The target was isochorismatase domain-containing protein 2, mitochondrial, from Chloroflexota (possibly a single domain of it).

Target sequence: MLNTEESVLVLVDFQERLAEIVLRRELVVPNALRLIKGCQALGVPILPTLQVPEKLGPMPPELVEVLGDVKVISKAVFSALREPDFLLALRQSGRNQVLLTGIEAHVCVLQTGLDLLDAGYQVHAISDAVFSRTAENQQVALARLHDAGATVSSVEIALFELIRTSTHPQFKTISTLIK

Starting minibinder sequence: GRLRDLEEELYDAYRLYQEMAREIRERGARGQASPAIVEYFSMTQDEFVEYFARKRGATPEELEEARRFLREQ

Structure prediction before any mutation:
Amino acid sequence: MLNTEESVLVLVDFQERLAEIVLRRELVVPNALRLIKGCQALGVPILPTLQVPEKLGPMPPELVEVLGDVKVISKAVFSALREPDFLLALRQSGRNQVLLTGIEAHVCVLQTGLDLLDAGYQVHAISDAVFSRTAENQQVALARLHDAGATVSSVEIALFELIRTSTHPQFKTISTLIK
Amino acid sequence: GRLRDLEEELYDAYRLYQEMAREIRERGARGQASPAIVEYFSMTQDEFVEYFARKRGATPEELEEARRFLREQ
């Protein structure tokens, strides 16, 4: 079960152009915002990556605004773990529970998740915050991650696991984000 | 200055990289990590310095000094 002191949110390649390609920007952006704001309220660090941003472009402006000064890690490899700057940021976080999110579920997200599992991390694949152009590839990616040892979760499941109780000081904040 | 900041960041980063690489090799020896990921974490010191420094915009002179610095640690 997720713990705020052991968890890190990984945002793989939430880029405006990719959100458009998966034809679901109206789900991508709000679900990512819910997780980002929830993790910020709970003190869970956030590690965003961008795939070749000089070619694929920036994050959606909504995510840029809420992330503020968070360092964004550019990469050209599919697995974020094969980017040394991401590896170092992850090690420096001291966290071993990864909330895995991003685009596309069957490419960068899948390869990142499989590498994280191989490296001994606990991976929670957030099923409503990973996206592929086709539902088939998204389903296959989640199945592959689960078979490799990841927990399949959701935005709401993950946020409620982090707070554990309705008496948590941030319960109202988290509950409002989910509504 | 800028060069000293790069060298301090590099020293810390390389130590963390070596720790992760060792852990992945140990997992690989136990059959708990694929040979592919073990090989991925096999950069030499000079390869790591070059990648790390260039990504931060190091000049050729800064890169050569960073290599010397790390070898002397």

All structures and binding effects described here were computed, not measured.

The first trial put tryptophan in place of the binder's Tyr40, which lay against target Arg82, and arginine in place of Lys55, which hydrogen-bonded to the Ser74 backbone and formed salt bridges with Glu83 and Asp85. Predicted affinity was about the same, so the starting design remained the reference, the best design so far. Trp40 reached target Val77 and hydrogen-bonded to the Arg82 backbone, while Arg55 kept the lysine's partners. Both substitutions preserved the original chemistry, which may explain the tie.

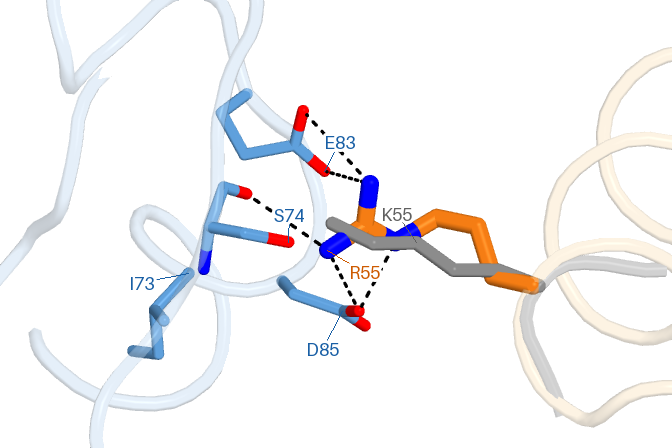
Arginine (orange) in place of binder Lys55 (gray), with target Ile73, Ser74, Glu83 and Asp85 in blue. These views use one predicted model apiece and draw its polar contacts as dashes; a bond that most other predictions lack is treated as absent in the text.

Trial 2 tested glycine in place of Leu16 and alanine in place of Glu23, both in the binder's first helix. The leucine had touched target Gln92, and the glutamate had paired with Arg91. The variant was inferior by the score and was dropped. It could not be placed reliably on the target. Lost packing, a lost salt bridge or glycine's tendency to loosen helices could each have contributed.

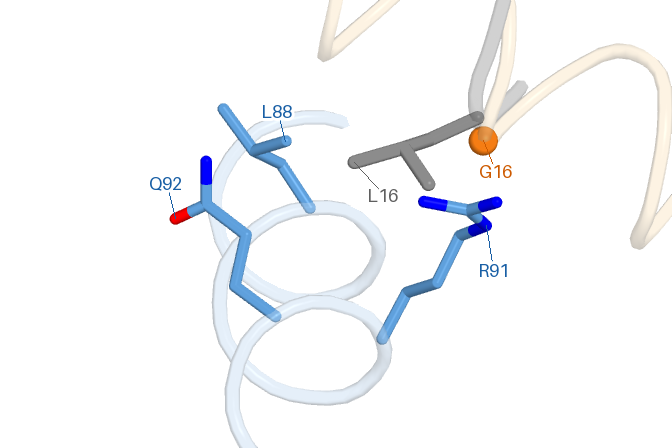
Glycine in place of binder Leu16, near target Leu88, Arg91 and Gln92.

Trial 3 introduced phenylalanine in place of Met20, which contacted target Leu87, Arg91 and Tyr121, and glutamate in place of Gln32, a loop residue that only grazed Asp118. Predicted affinity was far higher, and this became the reference. Phe20 rested on target Leu87, Arg91 and Ala119, while Glu32 stayed peripheral. A rigid ring plausibly suited this largely nonpolar patch better than flexible methionine, although neither substitution was tested alone.

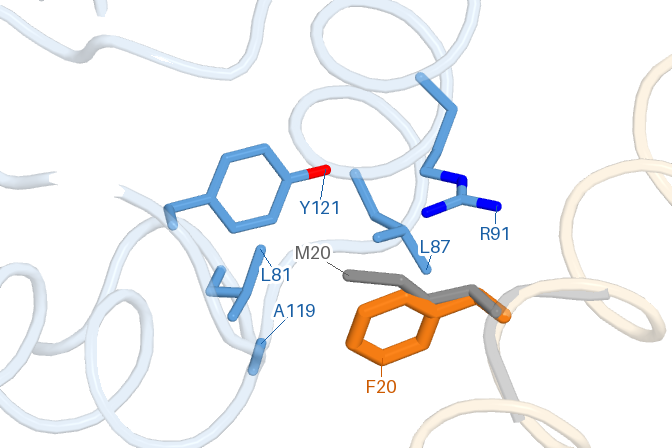
Phenylalanine in place of binder Met20, among target Leu81, Leu87, Arg91, Ala119 and Tyr121.

In trial 4, methionine stood in place of Ile37, a second-helix residue lying against target Asp115 and Asp118. The score hardly moved, and isoleucine stayed. Met37 touched the same aspartates, suggesting that either nonpolar shape could cover this spot.

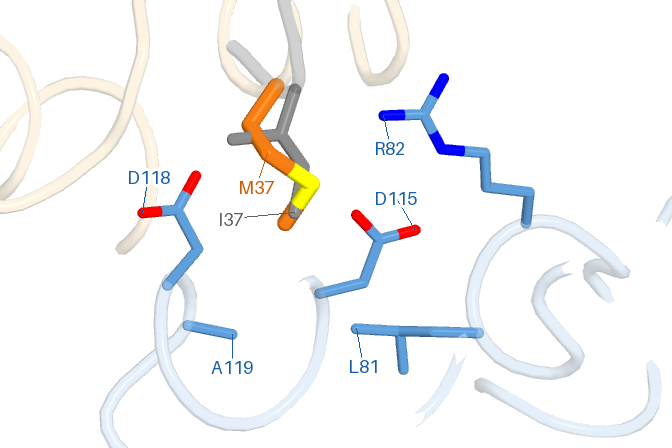
Methionine in place of binder Ile37, with target Leu81, Arg82, Asp115, Asp118 and Ala119.

Trial 5 used leucine in place of Tyr40, which in the current reference both leaned on target Arg82 and hydrogen-bonded to its backbone. This lowered predicted affinity and was not kept. Leu40 still touched Arg82 but could not make the hydrogen bond. Since tryptophan had been tolerated in trial 1, the position probably favored an aromatic ring carrying a hydrogen-bond donor.

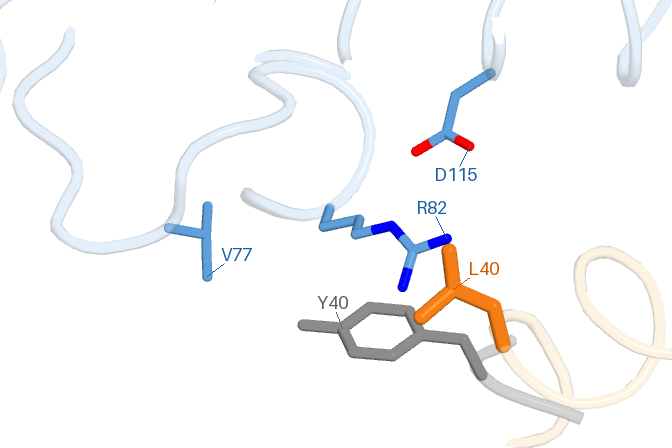
Leucine in place of binder Tyr40, beside target Val77, Arg82 and Asp115.

Trial 6 combined isoleucine in place of Ala13, which touched target Leu88, with tyrosine in place of Phe20, which sat on Leu87, Arg91 and Ala119. By the score the pair was far inferior, and the reference stood. Ile13 still met Leu88, but Tyr20 lost Ala119, and binder Tyr40 lost its bond to Arg82. The added hydroxyl may have fitted the nonpolar patch poorly, or the bulkier isoleucine may have shifted the helix.

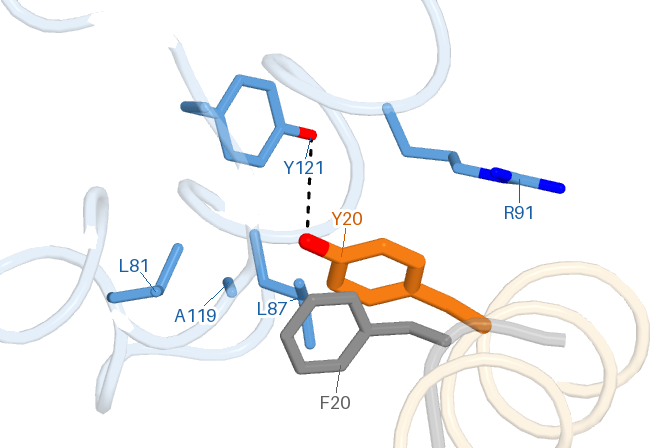
Tyrosine in place of binder Phe20, with target Leu81, Leu87, Arg91, Ala119 and Tyr121.

For trial 7, asparagine went in place of Tyr17, which contacted target Leu87, and histidine in place of Ser34, a loop residue that hydrogen-bonded to Asp118 through both backbone and side chain. Predicted affinity was far lower, and both were discarded. The model found no dependable binding arrangement. Asparagine would offer Leu87 little nonpolar surface, and histidine may have been too large for the serine's niche, but the effects could not be separated.

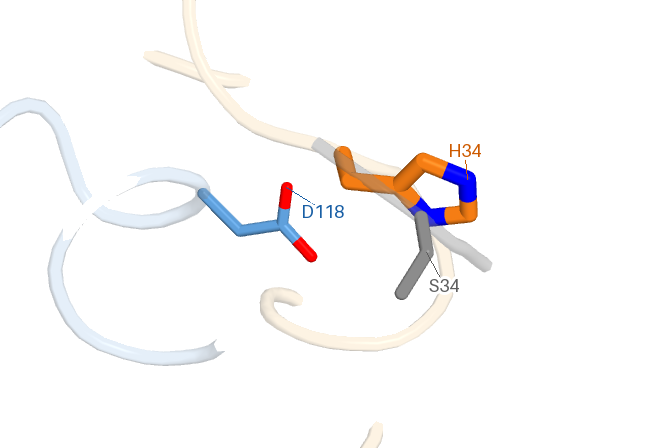
Histidine in place of binder Ser34, next to target Asp118.

Trial 8 placed asparagine in place of Ile24, the first-helix residue against target Ala119. The variant was level with the reference by the score and was not adopted. Asn24 made only glancing contact with Ala119, while binder Ile37 moved onto that residue and Phe41 reached Arg82. Neighbors apparently could compensate for weaker packing here.

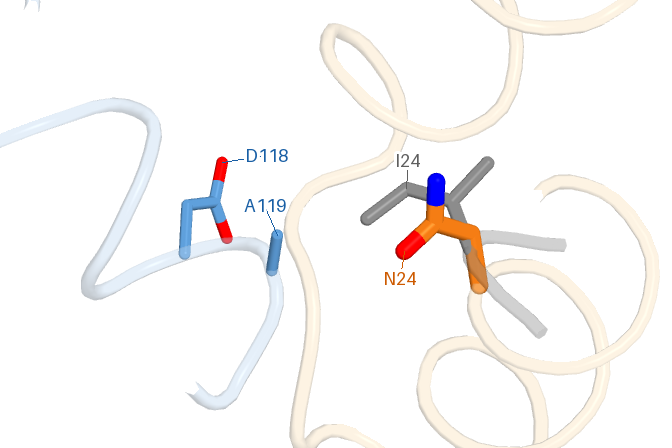
Asparagine in place of binder Ile24, near target Asp118 and Ala119.

Trial 9 had glutamine in place of Phe20 and alanine in place of Ile24. Both original residues touched target Ala119, and the phenylalanine also covered Leu87 and Arg91. The result was far inferior by the score and was set aside. No trustworthy complex emerged. Given the tolerance for asparagine at position 24, losing the ring was the likelier cause.

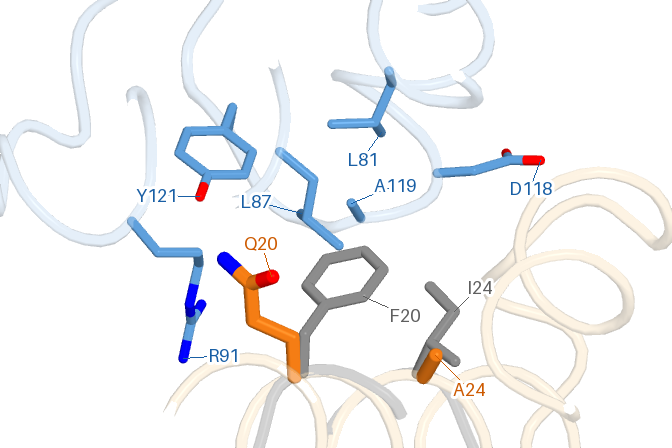
Glutamine in place of binder Phe20 and alanine in place of Ile24, overlaid on the reference's pose with target Leu81, Leu87, Arg91, Asp118, Ala119 and Tyr121.

Trial 10 tried alanine in place of Phe20 and phenylalanine in place of Ile24, moving the ring from the Leu87 and Arg91 patch of the target to the position facing Ala119. Predicted affinity came out lower, leaving the reference unchanged. Phe24 reached target Leu87, Ala119 and Tyr121, but Ala20 scarcely met the surface, and binder Ala13 and Leu16 lost contacts. A ring one helical turn away seemed an incomplete replacement.

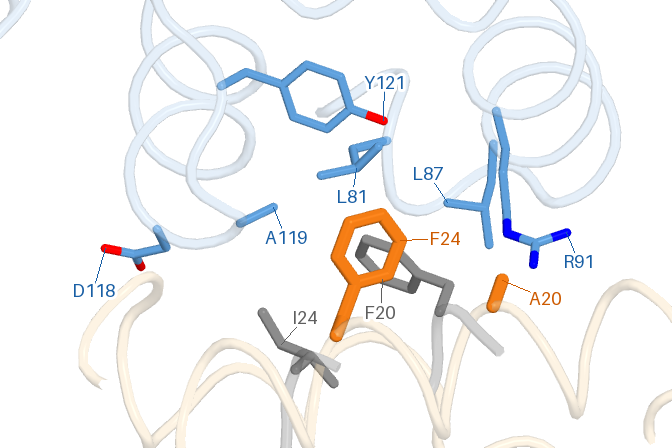
Alanine in place of binder Phe20 and phenylalanine in place of Ile24, with target Leu81, Leu87, Arg91, Asp118, Ala119 and Tyr121.

Trial 11 brought alanine in place of Asp5, which had no stable target contact, and valine in place of Leu16, which then touched target Leu88 and Gln92. This variant was superior by the score and took over as the reference. Val16 lay against Leu88 and Arg91, binder Phe20 gained Leu81, and Phe48 gained Pro84, though some other contacts lapsed. The shorter valine may have let the helix settle differently. Ala5 stayed off the target but could have helped by stabilizing the helix.

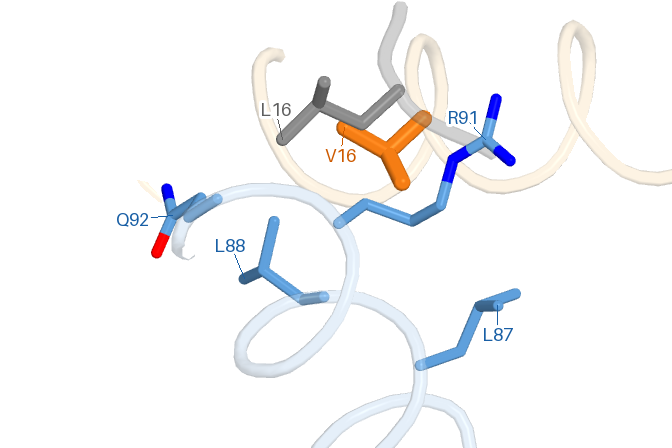
Valine in place of binder Leu16, facing target Leu87, Leu88, Arg91 and Gln92.

Trial 12 paired valine in place of Ile24, which touched target Ala119, with leucine in place of Tyr40, the hydrogen-bond partner of the Arg82 backbone. Predicted affinity was lower, and neither was retained. Val24 only brushed Ala119, and Leu40 again lacked the hydrogen bond. Trial 5 suggested that the leucine alone could account for the decline.

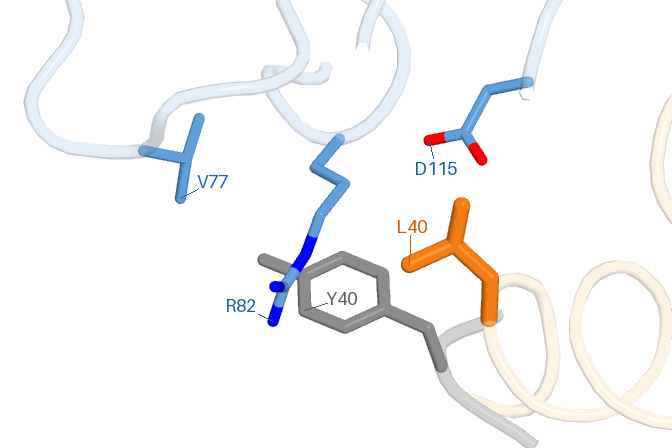
Leucine in place of binder Tyr40, with target Val77, Arg82 and Asp115.

Trial 13 set alanine in place of Val16, which contacted target Leu88 and Arg91, and serine in place of Phe20, which spanned Leu81, Leu87, Arg91 and Ala119. The reference was kept, as the variant proved far inferior by the score. Ala16 retained only Leu88, while Ser20 touched Leu87 and hydrogen-bonded to Arg91. That new bond apparently could not repay the lost nonpolar packing.

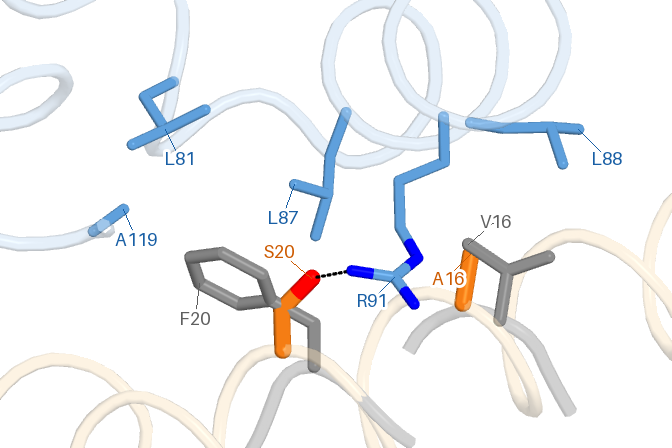
Alanine in place of binder Val16 and serine in place of Phe20, with target Leu81, Leu87, Leu88, Arg91 and Ala119.

In trial 14, asparagine was used in place of Glu9, which skimmed target Lys71, and phenylalanine in place of Ile24, which rested on Ala119. Far lower predicted affinity ruled the pair out. Asn9 just reached Leu88, and Phe24 pressed on Asp118 and Ala119. Binder Phe20 lost Leu81, and Ser34 and Tyr40 each lost a hydrogen bond. A second ring beside Phe20 may have crowded the interface, though the asparagine's share was unknown.

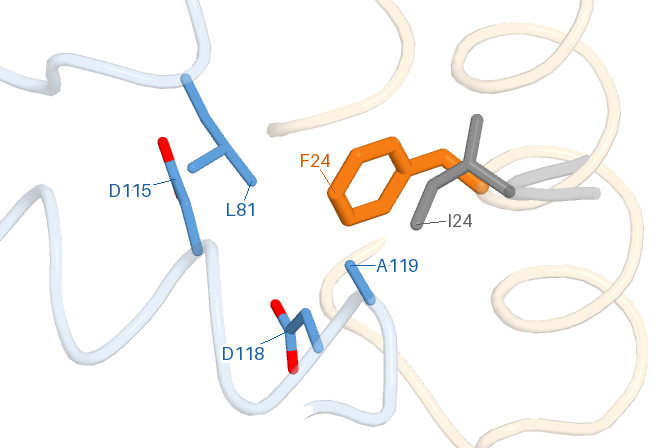
Phenylalanine in place of binder Ile24, near target Leu81, Asp115, Asp118 and Ala119.

Trial 15 tested tryptophan in place of Tyr17, by then only in light contact with target Leu87. Predicted affinity was higher, making this the reference. Trp17 covered both Pro84 and Leu87, and binder Val16 and Phe41 also gained Leu87. The broader ring probably filled nonpolar space that tyrosine had left open.

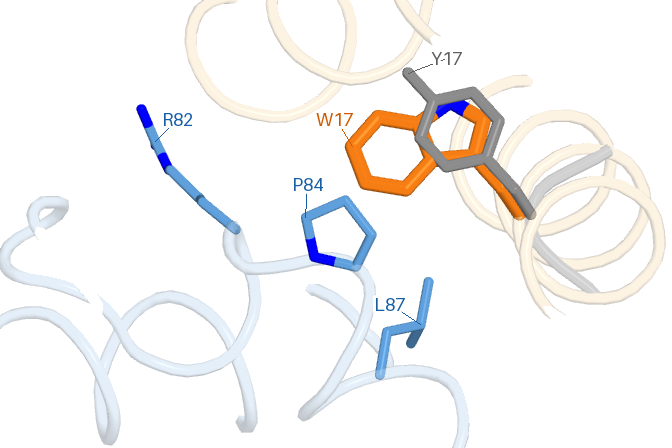
Tryptophan in place of binder Tyr17, with target Arg82, Pro84 and Leu87.

The trial 15 design was the best overall, far superior to the start by the score and with a confidently predicted interface. It carried Ala5, Val16, Trp17, Phe20 and Glu32.

Final sequence: GRLRALEEELYDAYRVWQEFAREIRERGARGEASPAIVEYFSMTQDEFVEYFARKRGATPEELEEARRFLREQ

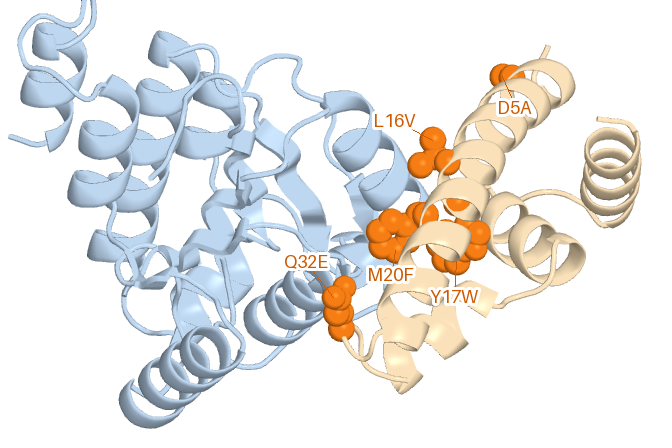
The final complex, with the target pale blue, the binder pale orange and side chains that differ from the start as orange spheres.

Overall, the predictions favored nonpolar coverage of target Leu87 and its neighbors: phenylalanine at binder position 20, tryptophan at 17 and valine at 16, with only the tryptophan's gain isolated. Position 40 appeared to need an aromatic hydrogen-bond donor for target Arg82. Around this core, binder Glu23 paired with target Arg91, Arg27 and Ser34 bonded to Asp118, and Tyr51, Lys55 and Arg56 engaged the acidic Glu83 and Asp85 patch, although none was tested alone. Position 37 accepted methionine, and 24 accepted asparagine. The predictions argued against leucine at 40 and, from combined substitutions only, against small or polar residues at 20, glycine or alanine at 16, asparagine at 17, histidine at 34 and phenylalanine at 24.